Designing a minibinder against a DUF3718 domain-containing protein

The target is a DUF3718 domain-containing protein from Gammaproteobacteria.

Target sequence: MIKPIMGMMFLSATSVVNATEHDRMTRYCTAHADMTSTVFGLRKVEGVSLASFISQVEASGKNLNSNTRYFFTHAYNVPIKYSKKQVFDSAYELCFSSYDSLVAKK

Starting binder: MSREEYIEELKEVVRKVFKILGEEDLEEEFIRLIEFGSPGMSDDELRIAAEYFKRELKKGTKESAREVLMVLAVTFIGFWLDLIDRFGRRR

In silico complex, binder last:
Amino acid sequence: MIKPIMGMMFLSATSVVNATEHDRMTRYCTAHADMTSTVFGLRKVEGVSLASFISQVEASGKNLNSNTRYFFTHAYNVPIKYSKKQVFDSAYELCFSSYDSLVAKK
Amino acid sequence: MSREEYIEELKEVVRKVFKILGEEDLEEEFIRLIEFGSPGMSDDELRIAAEYFKRELKKGTKESAREVLMVLAVTFIGFWLDLIDRFGRRR
């Protein structure tokens, strides 16, 4: 009787570890994809170039790391006719496929 | 005025900006930007931002709306990046 209960506890612990790792990746890439789609919106506003936007962010005292520049550049490189969902999806896939590299470059 | 009231004022600024610019399909993304960036802002920072953008938007021109949008985006993306960085490392 006691042995079956112990076995179920081991299985539960394994599942929790995997869920936590996947959740962290999902939140990170969702946040960057949301930000990329917002920056894409700025691209559509007359007079807002990538260089102008980056310059103003840096002038405000925020240092842009290479990961952030990577996603800002993506927002300006996708086809302009993309929907917001297409921008989000492309940025999410980019983030997901590059995740290990992105988080290693601290 | 409460923190939540300042956040609603900032959202109303975004709505007015996009009505002036005629780009209303972009409005939702910038409303979400305020929601994502505001947790990284103090009550004073929210108040200062709301007062600044409301004042600048009184001009009512497309030029003033574009300026408000750029400064607002820079402000809230900056705080959003700070949150993402802190969120990626529990600190």

All structures and effects on binding are a model's predictions, not measured results.

The first mutant changes binder Glu29 to Val. Owing to this edit, the complex is predicted to be neither stronger nor weaker. Glu29, in helix 2, rests against target Lys84, and valine keeps that contact while adding target Thr38. The starting binder remains the parent, the best design so far and the basis for the next mutant.

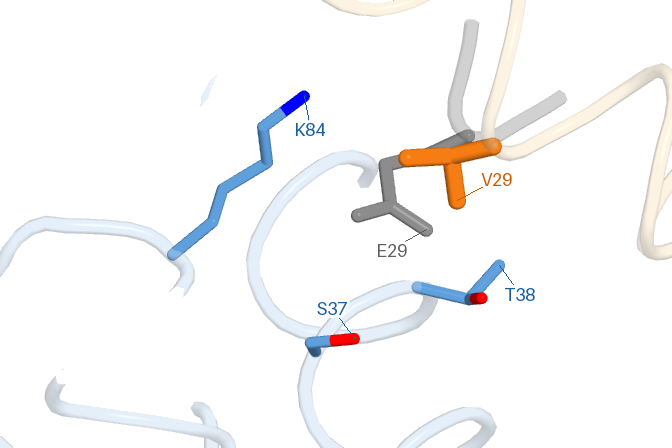
Glu29 to Val near target Ser37, Thr38 and Lys84, with the old side chain gray, the new one orange and target residues blue. The close-ups each come from a single predicted structure, whose polar contacts are dashed; the text goes by what most predictions agree on, which may be fewer bonds.

The second mutant combines Ala73 to Leu with Leu81 to Val, both in helix 4. Due to these edits, the modelled interaction is neither reinforced nor undermined. Leu73 keeps alanine's contact with target Leu42 and also reaches target Phe53, while Val81 still meets target Met35 and Thr68. However, binder Leu69 and Val74 lose their contacts with Leu42 and Phe53, respectively, so the packing seems merely redistributed. Neither edit is kept.

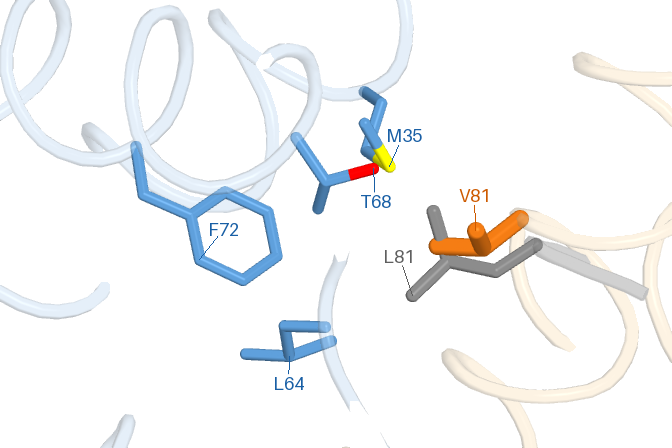
Leu81 to Val among target Met35, Leu64, Thr68 and Phe72.

Introducing Asp25 to Glu and Gly78 to Trp is expected to leave binding about the same. Asp25 only grazes target Lys84, and glutamate finds no lasting partner. Gly78 just brushes target Lys62, whereas tryptophan lies against the target loop of Lys62, Asn63 and Leu64. Binder Asp82 loses its salt bridge to Lys62, which may offset the added surface. The parent stays.

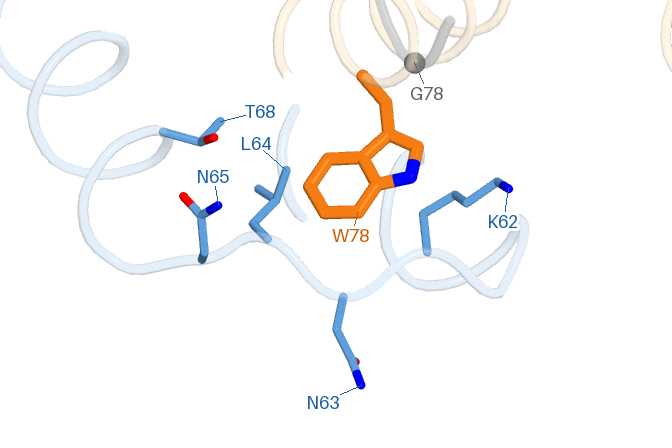
Gly78 to Trp beside target Lys62, Asn63, Leu64, Asn65 and Thr68.

With Glu29 to Met and Leu33 to Ile, the binder is predicted to hold the target about as tightly. Met29 trades target Lys84 for Thr38 and Gly41, and Ile33 sits on Thr38 as leucine does, while binder Phe30 loses contact with that threonine. These helix 2 side chains seem to share one small patch, and both edits are dropped.

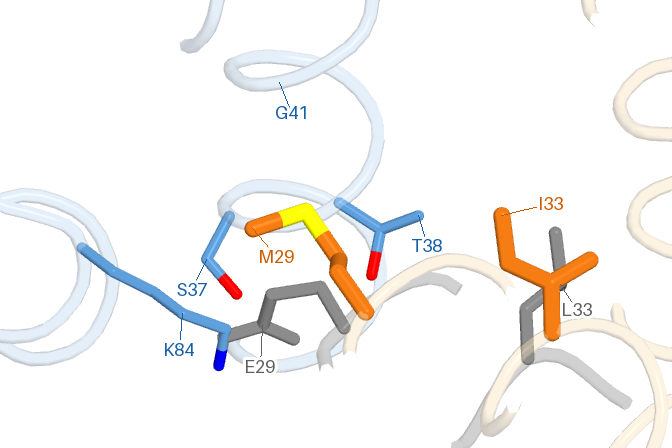
Glu29 to Met and Leu33 to Ile near target Ser37, Thr38, Gly41 and Lys84.

Next come Leu69 to Arg and Met70 to Pro. Owing to this pair, the predicted complex weakens greatly, and the binder can no longer be placed reliably. In the parent, Leu69 covers target Leu42 and Val45, and Met70 meets target Val48 and Gln56. Arginine brings a charge to a nonpolar patch, and proline lacks the backbone NH that a helix needs. Either could be responsible, and both are discarded.

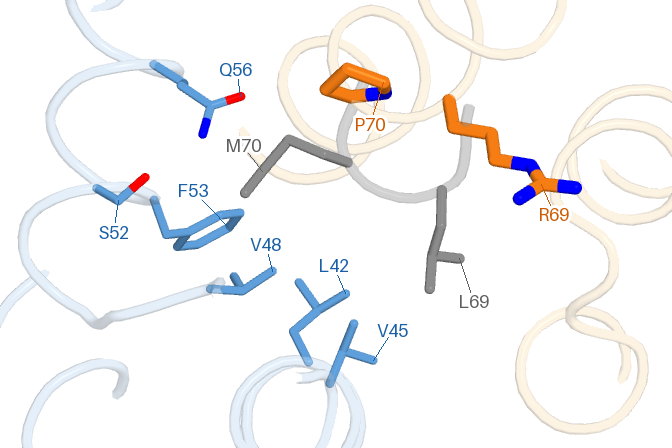
Leu69 to Arg and Met70 to Pro with target Leu42, Val45, Val48 and Phe53.

Due to Phe87 to Ile, the computed interaction is reinforced. Late in helix 4, phenylalanine touches only target Arg27, while isoleucine touches both Arg27 and Tyr28. The compact, branched side chain probably fits better between the arginine's carbon chain and the tyrosine ring. This mutant becomes the parent.

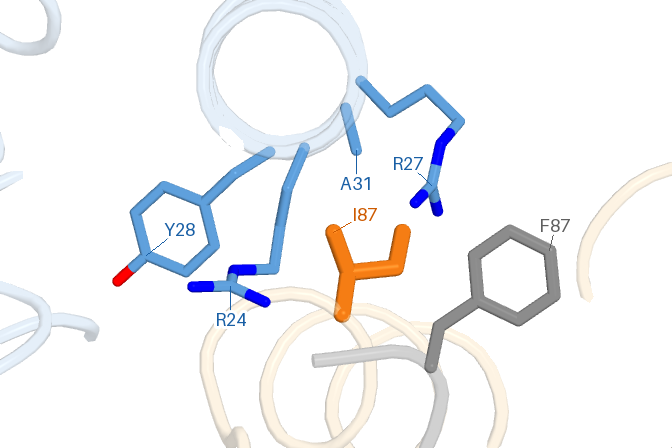
Phe87 to Ile beside target Arg24, Arg27, Tyr28 and Ala31.

Introducing Arg89 to Ser should leave predicted binding intact. Arg89 has no persistent partner on the target. Ser89 makes a backbone hydrogen bond to target Arg24, but this brings no evident benefit, and the edit is not kept.

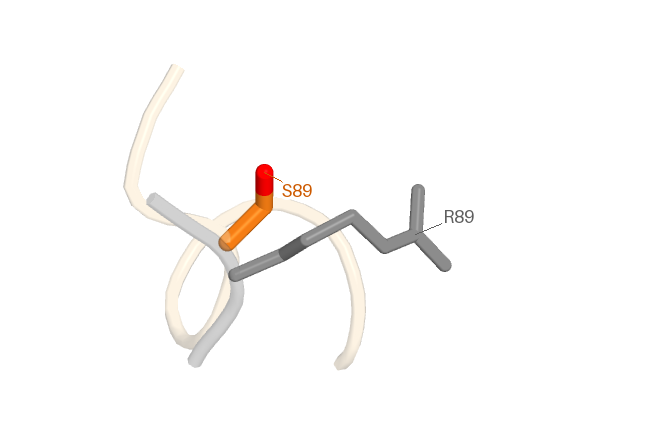
Arg89 to Ser, with no target residue near enough to draw.

With Leu69 to Val and Arg91 to His, the modelled binder appears to bind just as tightly. The shorter Val69 hardly reaches target Leu42 and Val45, while binder Met70 picks up target Ser52. Neither residue at position 91 engages the target steadily. Looser nonpolar packing at 69 seems tolerable, but the parent is unchanged.

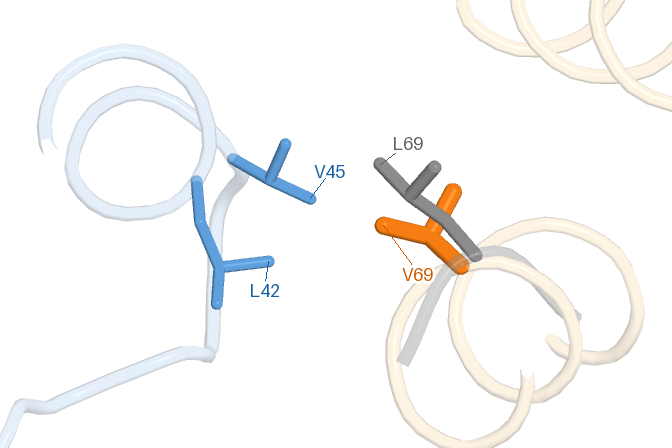
Leu69 to Val next to target Leu42 and Val45.

Glu29 to Val now returns on the Ile87 parent. Owing to this edit, the complex shows no real change in predicted strength. Valine gives up target Ser37 and Lys84 for Thr38, and binder Phe30 loses Thr38, so one contact again seems to replace another. Glu29 stays.

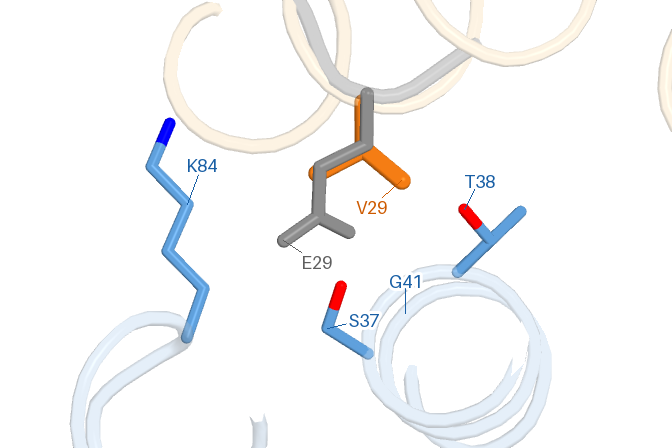
Glu29 to Val near target Ser37, Thr38, Gly41 and Lys84.

The next mutant carries Arg66 to Glu. Due to this edit, the interaction is expected to be neither better nor worse. Arg66 leans on target Val45 and forms a salt bridge with target Glu46, whereas glutamate puts like charges together. The contacts suggest a penalty that does not appear, perhaps because water screens the charges at this loop. The parent keeps arginine.

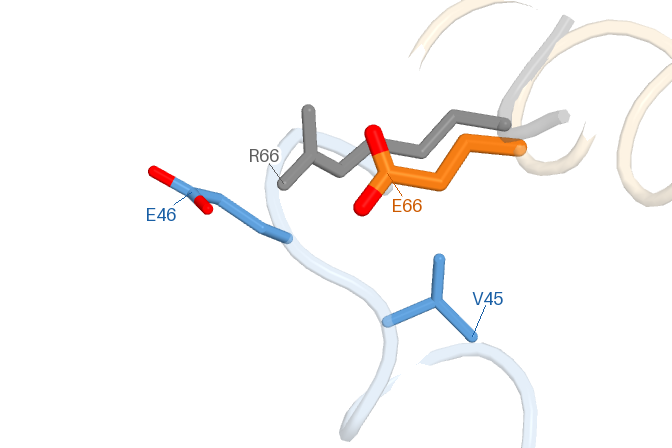
Arg66 to Glu beside target Val45 and Glu46.

Introducing Val74 to Ser is predicted to raise binding greatly. In the middle of helix 4, serine touches the same target residues as valine, namely Phe53, Gln56 and Val57. Binder Met70 gains target Ser52, and binder Arg32 loses a salt bridge to target Asp34. These contacts do not explain so large a gain, though a smaller, unbranched side chain may let the helix settle more comfortably. This mutant is the new parent.

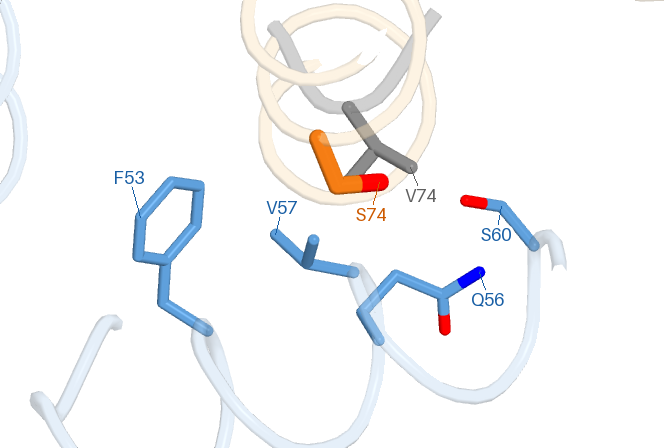
Val74 to Ser against target Phe53, Gln56, Val57 and Ser60.

With Ile87 to Glu, the binder is predicted to bind less tightly. Glutamate forms a salt bridge with target Arg27 but gives up isoleucine's packing against Arg27 and Tyr28, and binder Arg90 loses its bridge to target Glu21. A well-fitted nonpolar side chain seems worth more here than a charge pair, so Ile87 stays.

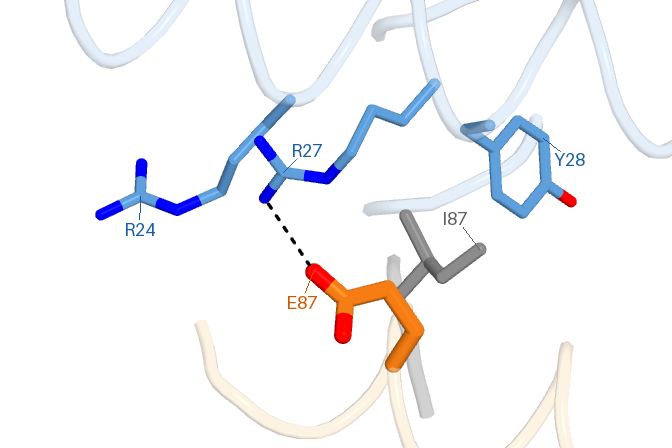
Ile87 to Glu beside target Arg24, Arg27 and Tyr28.

Owing to Ala73 to Glu, the modelled complex weakens sharply, and no dependable binding arrangement emerges. Ala73 faces target Leu42, and leucine at this position also reached target Phe53 without apparent harm. The likely problem is therefore charge more than size, since a carboxylate would shed water with nothing to pair with. The edit is rejected.

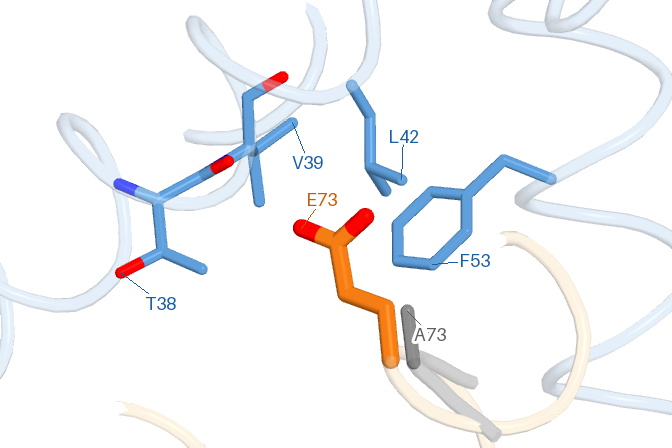
Ala73 to Glu, overlaid on the parent's pose, with target Thr38, Val39, Leu42 and Phe53.

Another mutant pairs Ala73 to Val with Arg90 to Glu. Due to these edits, the predicted interaction is reinforced. Val73 reaches target Phe53 as well as Leu42. Arg90 bridges to target Glu21 but lies near the like charge of target Arg24, whereas Glu90 bridges to target Arg27, with Ile87 still in place. Elsewhere, binder Phe18 and Glu23 gain target Val45, and Glu23 hydrogen-bonds to the backbone of target Glu46. Both edits make chemical sense, but their contributions cannot be separated. Both pass into the new parent.

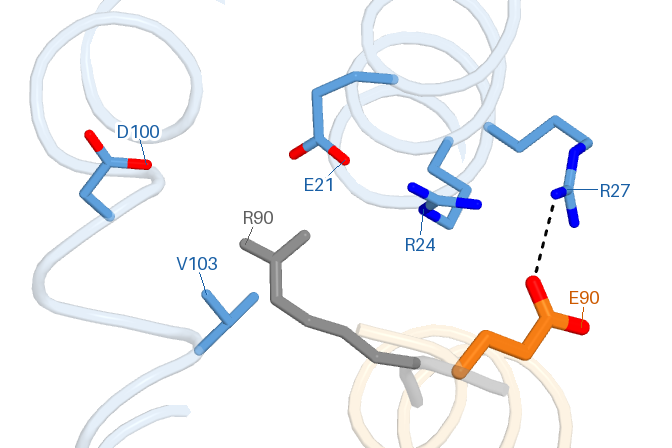
Arg90 to Glu with target Glu21, Arg24, Arg27, Asp100 and Val103.

Introducing Phe30 to Leu is expected to lower binding greatly. The ring lies on target Gly41 and Leu42, while leucine keeps no stable contact. The Phe18 contact and Glu23 hydrogen bond just gained by the binder also disappear. Glycine leaves a shallow hollow on a helix, which a broad ring probably fills better than leucine can. Phe30 is retained.

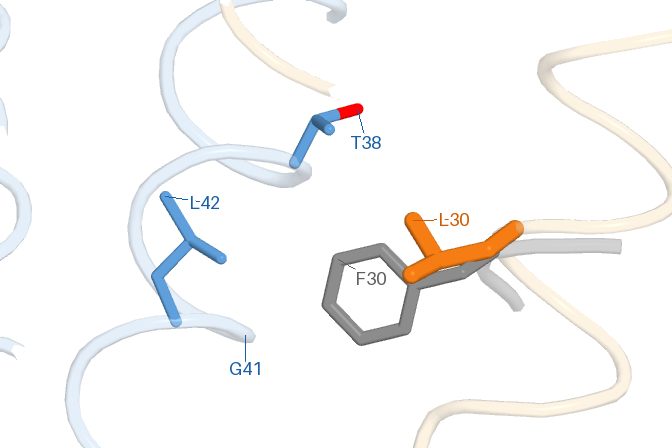
Phe30 to Leu facing target Thr38, Gly41 and Leu42.

With Glu29 to Val and Leu81 to Ile, the binder appears, in the model, to bind far less tightly. In this parent, Glu29 forms salt bridges with target Lys44 and Lys84, which valine replaces with simple contact to Thr38 and Lys84. Ile81 leaves target Met35 and Lys62 for Thr68. Val29 was tolerated earlier, but those parents lacked the two bridges, so either edit could be responsible. Neither is kept.

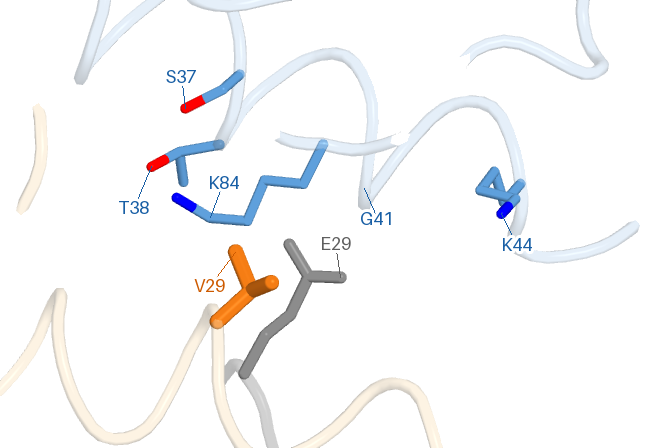
Glu29 to Val near target Ser37, Thr38, Gly41, Lys44 and Lys84.

The best design carries Ala73 to Val, Val74 to Ser, Phe87 to Ile and Arg90 to Glu, and is predicted to bind far better than the start.

Final binder: MSREEYIEELKEVVRKVFKILGEEDLEEEFIRLIEFGSPGMSDDELRIAAEYFKRELKKGTKESAREVLMVLVSTFIGFWLDLIDRIGRER

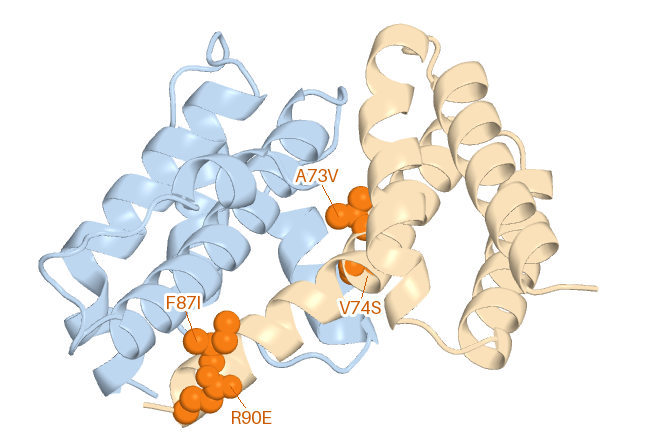
The whole final complex, with the target pale blue, the binder pale orange and side chains that differ from the start as orange spheres.

The predictions favor a largely nonpolar interface carried by binder helices 2 and 4. They favor an aromatic ring at 30 over target Gly41 and Leu42, a modest nonpolar residue at 73 against target Leu42 and Phe53, a small serine at 74, and isoleucine at 87 against target Arg27 and Tyr28. Binder Leu69 and Met70 extend the packing, and Ile77, Trp80 and Leu81 gather around target Met35.

Charge seems best placed where it has a partner and displaces no packing, as with binder Glu90 beside target Arg27 and Glu29 beside target Lys44 and Lys84, although neither benefit is isolated. Positions 66 and 89 appear tolerant. The predictions argue against glutamate at 73 or 87, leucine at 30, arginine at 69 together with proline at 70, and valine at 29 together with isoleucine at 81.